Scientist: The target is a dinitrogenase iron-molybdenum cofactor biosynthesis domain-containing protein from Heliobacteriaceae, and the binder is a 69-residue minibinder.

Target sequence: MSILAIPVEGAQVCDHFGHSKSFAFIRLEDGKIVNQEILPTPTMQNRHEEFPLWFSSKQVDAVIVVRIGGGVYKTLKQKGMEIFKTSPASLEEAVQRFVQNTLDKVQEDELVSCGHKHH

Starting binder, the first template: LRYIDRFFPVDPQGRVLPLKGGPPLTAAELERMIRELRERYGKDASVSKDRMKDGNFVVHVRYPAPENQ

Folding the sequences together gives this model.
């Protein structure tokens, strides 16, 4: 059983985690969606520290993103979540790619080596 | 209607755990904040507490944002 958090805009995965106005929370059992909940992104005062707490309160195991900032990546990883990357996709496509184990994990060194840490 | 959300990690004894980049907050200060928000906003303020996988908890406080005066 896995719970996914995915930044969304309408039916599409949002192209940057930090700009998303909503998140989908997907419960999977045996590779099937058994629950889906879409919630507006809370108005947070300390995003790097509060996103992991929000996701932990939802029992999130994994996050699927197109792009993500290094700061929030580190804090999500610290809370024991795995972060997967996808090419642009609908929410349904992204979930199926995760279920089929075709998504790569975001690695910490790729965020540092890409210069993301400077912007 | 716009809301503010705050998330506070707490241990099983109710002590507020430190957040990186935030000022320290005591359990008494958190309780006072929640009491004042409920007095001010009534049912429009909400507080929930959820267990995390590490055995600690998250207290989620939600209340209406002050208007820009």

Every structure here, and every gain or loss in binding, comes from computation, not from an experiment. The first variant is Asp5Val + Arg6Tyr. What do the old residues do?

Colleague: Both sit on the binder's first strand. Asp5 lies against the target's Pro42, pairs backbone to backbone with the target's Thr43, and also hydrogen-bonds through its side chain to Thr43's backbone. Arg6 rests on the target's Gln45. With both replaced, predicted binding is much weaker, so the template stays. The model settles on no reliable placement for the variant, so there are no new contacts to read. One likely factor is that valine's side chain cannot form a hydrogen bond as aspartate's does, though Arg6Tyr may share the blame.

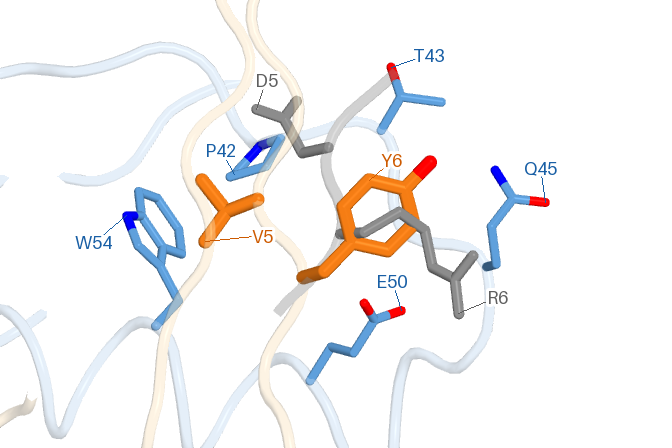
Asp5Val + Arg6Tyr laid onto the earlier design's pose, near target residues Pro42, Thr43, Gln45, Glu50 and Trp54, with old side chains gray, new ones orange and target residues blue. Here and below, any dashes link polar atoms that lie close in one sampled model; some don't hold up in repeat predictions, and the text doesn't count them.

Scientist: Next, on the same template, is Phe7Met + Arg51Ala. What is at stake?

Colleague: Phe7, on the first strand, covers the target's Pro42, Met44, Glu50, Leu53 and Trp54, and its backbone hydrogen-bonds to Glu50. Arg51, on the second strand, uses its backbone to hydrogen-bond to the target's Gln59. Predicted binding is weaker, and the template is kept. Met7 still reaches Pro42, Leu53 and Trp54 but loses Met44 and Glu50. Ala51 keeps the bond to Gln59, as a backbone contact can survive a change of side chain. The visible loss is at position 7, but the pair was tested together, so the cause remains open.

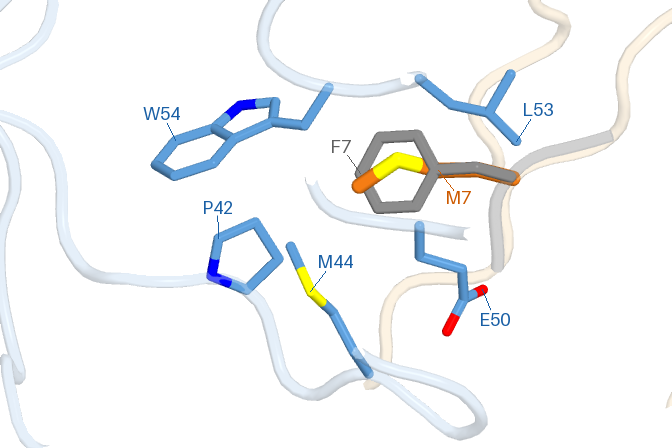
Phe7Met beside target residues Pro42, Met44, Glu50, Leu53 and Trp54.

Scientist: Then Ile4Thr + Asp50Leu + Lys53His. Where do those three sit?

Colleague: Ile4, on the first strand, only brushes the target's Thr43 and Gln45. Asp50, on the second strand, leans on the target's Ser57. Lys53, in the loop that follows, forms a salt bridge with the target's Asp61. This variant is predicted to bind much more weakly, and the template does not change. Thr4 has no lasting contact, while Leu50 still touches Ser57. His53 moves onto Gln59 and hydrogen-bonds to the backbone of Val60, but the salt bridge is gone. Lysine carries a full positive charge to set against Asp61, whereas histidine is mostly neutral near neutral pH. That may be part of the answer, although the other two substitutions cannot be ruled out.

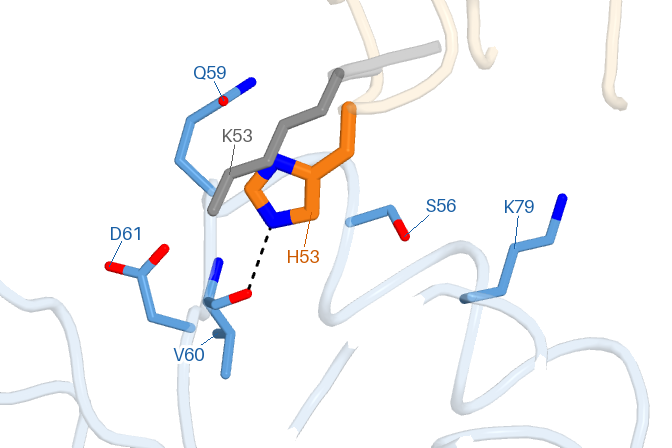
Lys53His beside target residues Ser56, Gln59, Val60, Asp61 and Lys79.

Scientist: What about Ala45Phe alone?

Colleague: Ala45 is in a loop and has no steady contact with the target. Predicted binding is essentially unchanged, and the template stays. Phe45 finds no contact either, so its added bulk and greasiness probably have nothing on the target to act on.

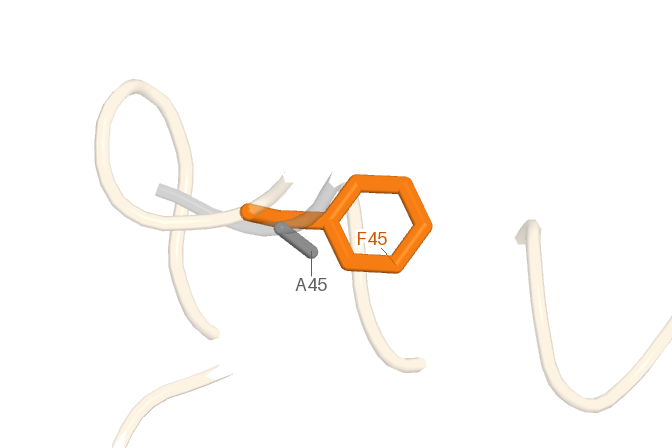
Ala45Phe, with no target residue close enough to be drawn.

Scientist: And Ile4Val alone?

Colleague: Ile4 makes only that light touch on the target's Thr43 and Gln45. The prediction is level with the template, which is retained. Val4 still grazes Thr43 but no longer reaches Gln45. Both side chains are greasy and similar in size, so a small effect is unsurprising.

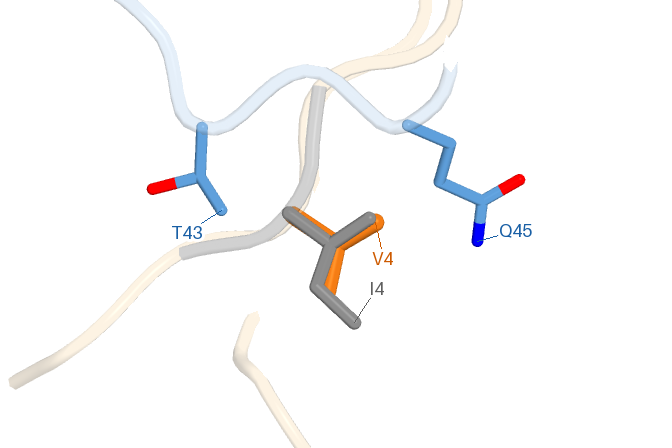
Ile4Val beside target residues Thr43 and Gln45.

Scientist: Now Arg51Gln + Val58Ile. What do these residues contribute?

Colleague: Arg51 gives the backbone hydrogen bond to the target's Gln59. Val58, on the third strand, sits against the target's Leu53 and Ser57. Much weaker binding is predicted, and the template holds. Yet Gln51 keeps its backbone bond, and Ile58 touches the same two target residues. The one recorded loss is elsewhere: the binder's Met52 no longer packs against Leu53. That seems too little to explain so large a drop, and the contacts offer nothing more.

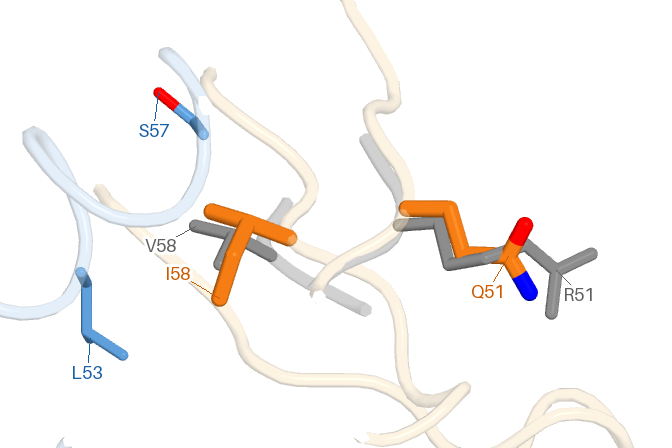
Arg51Gln + Val58Ile beside target residues Leu53 and Ser57.

Scientist: Next is Phe7Leu + Gly22Gln + Ser46Thr. What are the starting contacts?

Colleague: Phe7 has the broad contact described earlier, including its backbone bond to the target's Glu50. Gly22, in a loop, just touches the target's Asn46, and Ser46, on the second strand, touches nothing steadily. Here predicted binding is stronger, so all three substitutions carry forward into a new template. Leu7 rests on Pro42, Leu53 and Trp54, the same residues Met7 reached, so a tally of contacts does not explain the gain. Gln22 lightly touches Gln45 and Glu50, and Thr46 remains without contact. Asp5 still bonds to Thr43, in a slightly altered pattern. Which substitution helps is unknown.

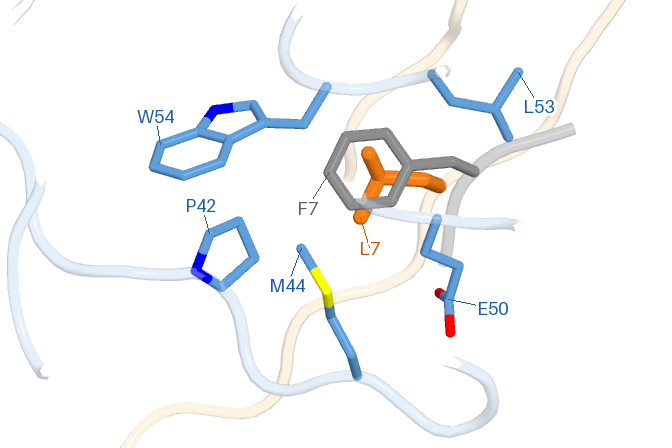
Phe7Leu beside target residues Pro42, Met44, Glu50, Leu53 and Trp54.

Scientist: On that new template, Lys20Ile. What does Lys20 do?

Colleague: It sits in a loop, where its backbone hydrogen-bonds to the target's Asn46 and its side chain lies along the target's Glu49. The substitution makes predicted binding much weaker, so Lys20 stays. Ile20 still lies against Glu49 but loses the bond to Asn46. A greasy side chain pressed against a charged one is a poor match, which may contribute.

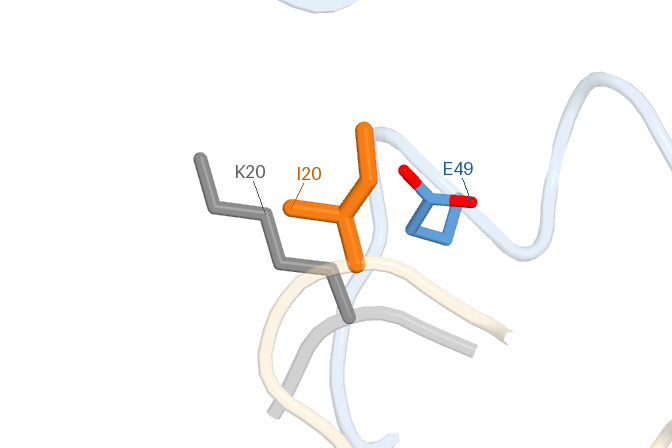
Lys20Ile beside target residue Glu49.

Scientist: Then Leu7Phe + Asp54Glu + Arg62Leu. That puts phenylalanine back at position 7.

Colleague: Yes, in place of a leucine that rests on the target's Pro42, Leu53 and Trp54. Asp54, in a loop, forms a salt bridge with the target's Lys79, and Arg62, on the third strand, barely meets the target's Pro40. The variant is predicted to bind much more weakly, and the template is unchanged. Its pose is too uncertain to read contacts from. Glutamate keeps the negative charge at position 54, so loss of charge there is not an explanation, and the three effects cannot be separated.

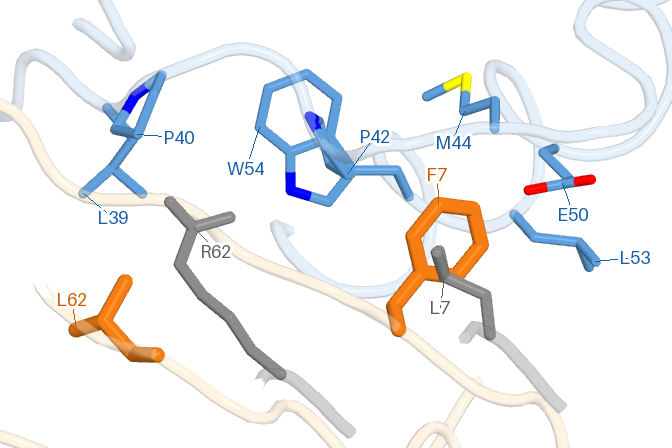
Leu7Phe + Arg62Leu beside target residues including Pro40, Pro42, Glu50, Leu53 and Trp54.

Scientist: Lys20Pro + Gly21Ser comes next. What is there before the change?

Colleague: Lys20 has its backbone bond to the target's Asn46 and its contact with Glu49, while neighboring Gly21 has no steady contact. Predicted binding is stronger, and both substitutions join the template. Pro20 only skims Glu49. Ser21 now rests on Asn46 and hydrogen-bonds to Glu49 through both its backbone and its side chain. A small polar side chain suits an acidic neighbor, so Ser21 is the likelier contributor, though neither substitution is tested alone.

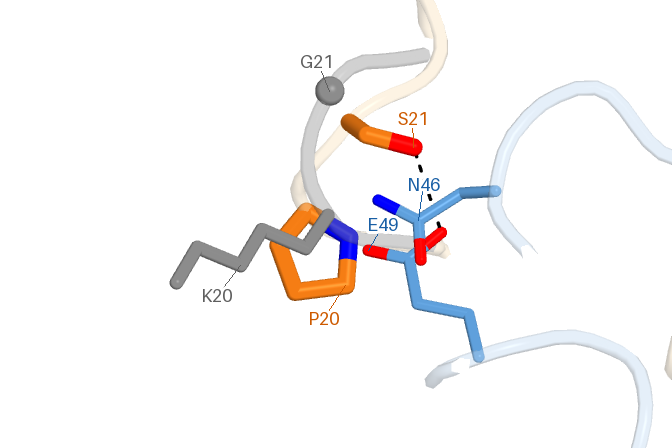
Lys20Pro + Gly21Ser beside target residues Asn46 and Glu49.

Scientist: From there, Val58Leu by itself?

Colleague: Val58 packs against the target's Leu53 and Ser57. Binding is predicted to be stronger again, and Leu58 enters the template. It touches the same two residues, while the binder's Lys53 gains backbone hydrogen bonds and packing at the target's Ser56. Those added contacts may account for the gain. Greasy bulk alone is not a sufficient explanation, since isoleucine is as large as leucine and did poorly here alongside Arg51Gln.

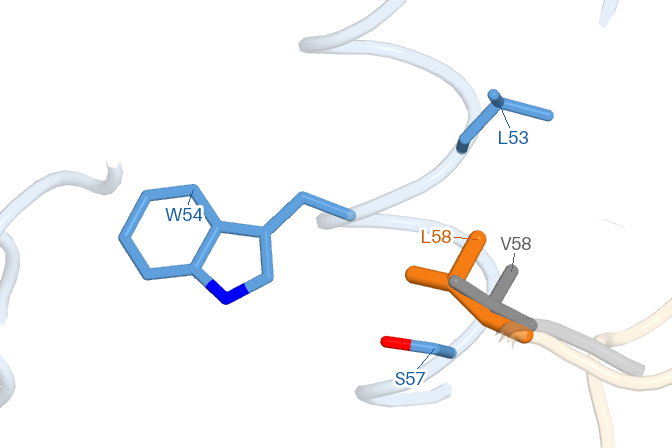
Val58Leu beside target residues Leu53, Trp54 and Ser57.

Scientist: Now Ile4Trp + Leu7Lys + Leu58Ala. What do the old residues hold?

Colleague: Ile4 grazes the target's Thr43. Leu7, in the current template, lies against the target's Glu50, and Leu58 covers Leu53 and Ser57. Much weaker binding is predicted, leaving the template as it was. No dependable pose emerges. Alanine is too small to fill leucine's place against Leu53, which may matter, but three substitutions at once hide the cause.

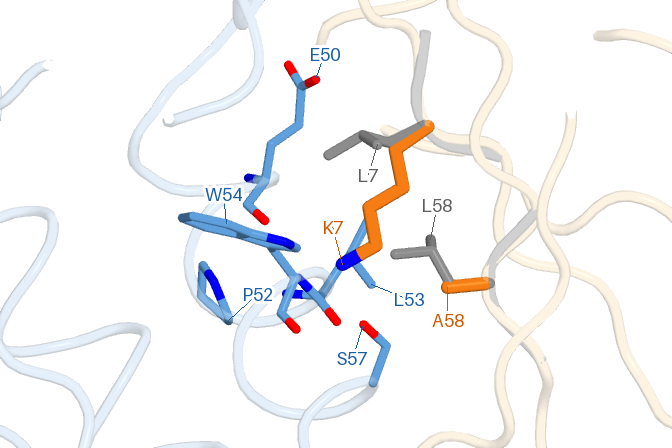
Leu7Lys + Leu58Ala laid onto the earlier design's pose, near target residues including Glu50, Leu53, Trp54 and Ser57.

Scientist: And Tyr3Arg + Arg51Glu + Arg62His?

Colleague: Tyr3, on the first strand, grazes the target's Thr43. Arg51 has its backbone bond to Gln59, and Arg62 barely touches Pro40. Predicted binding stays about the same, and the template is not replaced. Arg3 still grazes Thr43, Glu51 keeps the backbone bond, and His62 touches nothing steadily. Elsewhere, Gln22 gains a hydrogen bond to the target's Gln45, and Lys53 gains packing on Val60. The replaced side chains probably contribute little to begin with.

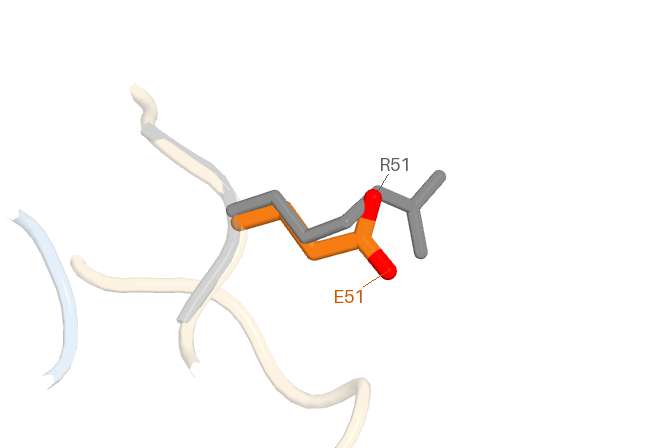
Arg51Glu, with no target residue close enough to be drawn.

Scientist: Leu7Ser on its own?

Colleague: Leu7 packs against the target's Glu50. With serine there, predicted binding is weaker, so Leu7 remains. Ser7 hardly meets Glu50, and the binder's His60 loses its contact with the target's Pro42. Serine is smaller and more polar, so it likely offers less greasy surface.

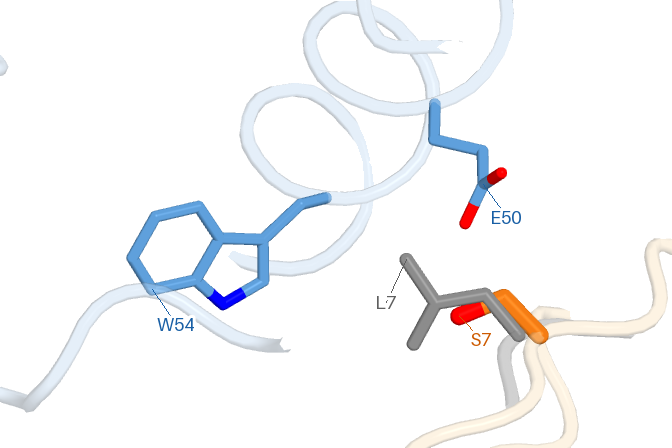
Leu7Ser beside target residues Glu50 and Trp54.

Scientist: What of Pro20Asp?

Colleague: Pro20 lightly touches the target's Glu49. The prediction shows no real change, and the template keeps proline. Asp20 gains a backbone hydrogen bond to Glu49 but brings a second negative charge close to it. Leu19 also gains contact with Glu49, while Lys53 loses a backbone bond with Ser56. Gains and losses may roughly cancel.

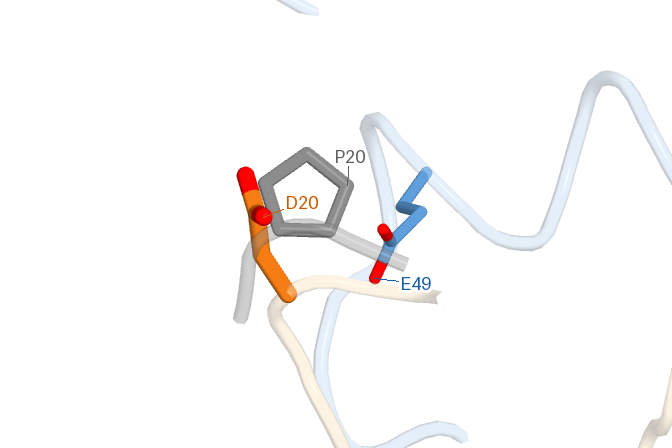
Pro20Asp beside target residue Glu49.

Scientist: Then Ser21Lys + Met52Trp + Leu58Asn?

Colleague: Ser21 rests on the target's Asn46 and hydrogen-bonds to Glu49. Met52, on the second strand, packs on Leu53, Ser56 and Ser57, and Leu58 on Leu53 and Ser57. Predicted binding is much weaker, and the template stands. The model is unsure of the pose. Polar asparagine is a poor partner for Leu53, which may be one factor among the three.

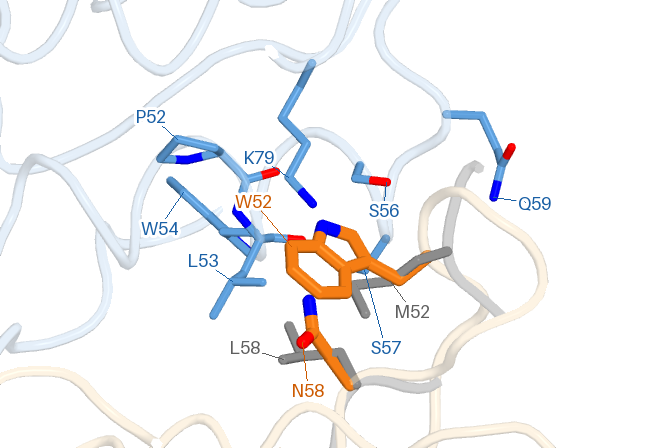
Met52Trp + Leu58Asn laid onto the earlier design's pose, near target residues including Leu53, Trp54, Ser56 and Ser57.

Scientist: And Leu19Pro + Arg51Asn + Leu58Met?

Colleague: Leu19, in a loop, packs on the target's Leu53. Arg51 supplies its backbone bond to Gln59, and Leu58 covers Leu53 and Ser57. This variant is predicted to bind much more weakly, so the template is again retained. With no trustworthy pose, the contacts do not say why. Methionine is also greasy, so lost greasiness at position 58 is not an obvious cause.

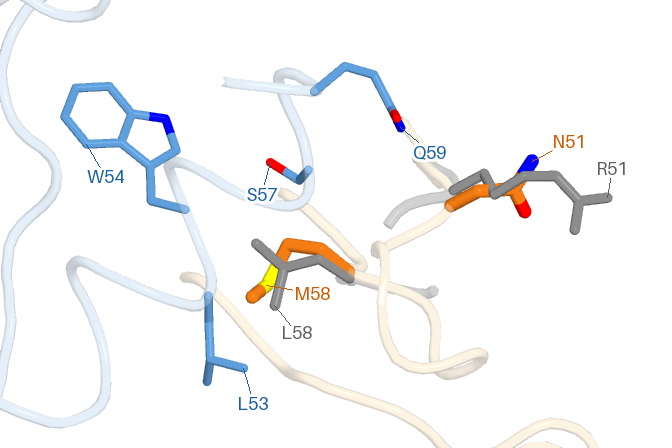
Arg51Asn + Leu58Met beside target residues Leu53, Trp54, Ser57 and Gln59.

Scientist: Which design is best overall?

Colleague: The template that gained Val58Leu. It also carries Phe7Leu, Gly22Gln, Ser46Thr, Lys20Pro and Gly21Ser, and its predicted binding is much stronger than the starting design's.

Final binder: LRYIDRLFPVDPQGRVLPLPSQPPLTAAELERMIRELRERYGKDATVSKDRMKDGNFLVHVRYPAPENQ

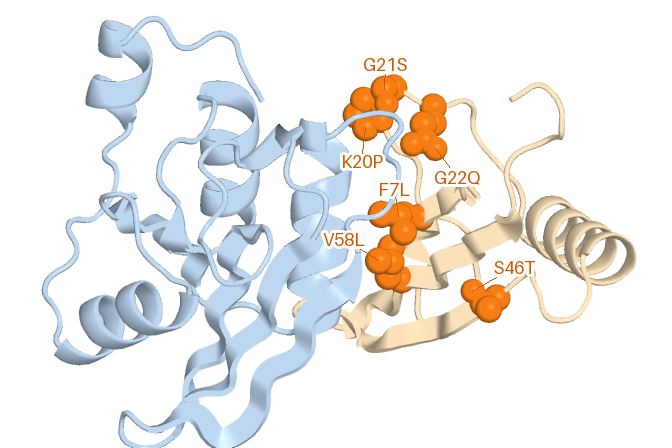
The whole final complex, with the target pale blue, the binder pale orange and the side chains that differ from the start shown as orange spheres.

Scientist: So what does this target want from a binder?

Colleague: The predictions favor a greasy center with polar and charged contacts around it. Binder positions 19, 52 and 58 meet the target's Leu53, and leucine is the best choice seen at 58. Position 7 favors leucine; serine alone weakens the prediction, while the evidence against phenylalanine, methionine and lysine comes from combined substitutions.

Around that center, Asp5 bonds to Thr43, Lys53 pairs with Asp61, and Asp54 pairs with Lys79. Keeping these looks prudent, though no substitution there is tested alone. Ser21 suits Glu49 and Asn46. At position 20, proline and aspartate are predicted to do about equally well, but isoleucine on the earlier template is much worse.

Position 51 works through its backbone and tolerates glutamate in one mixed variant, so its side chain may be fairly free. Position 45 accepts phenylalanine without benefit, and position 4 accepts valine. The predictions advise against greasy bulk beside Glu49, and against trading away the charged partners of Asp61 and Lys79 without testing each change separately.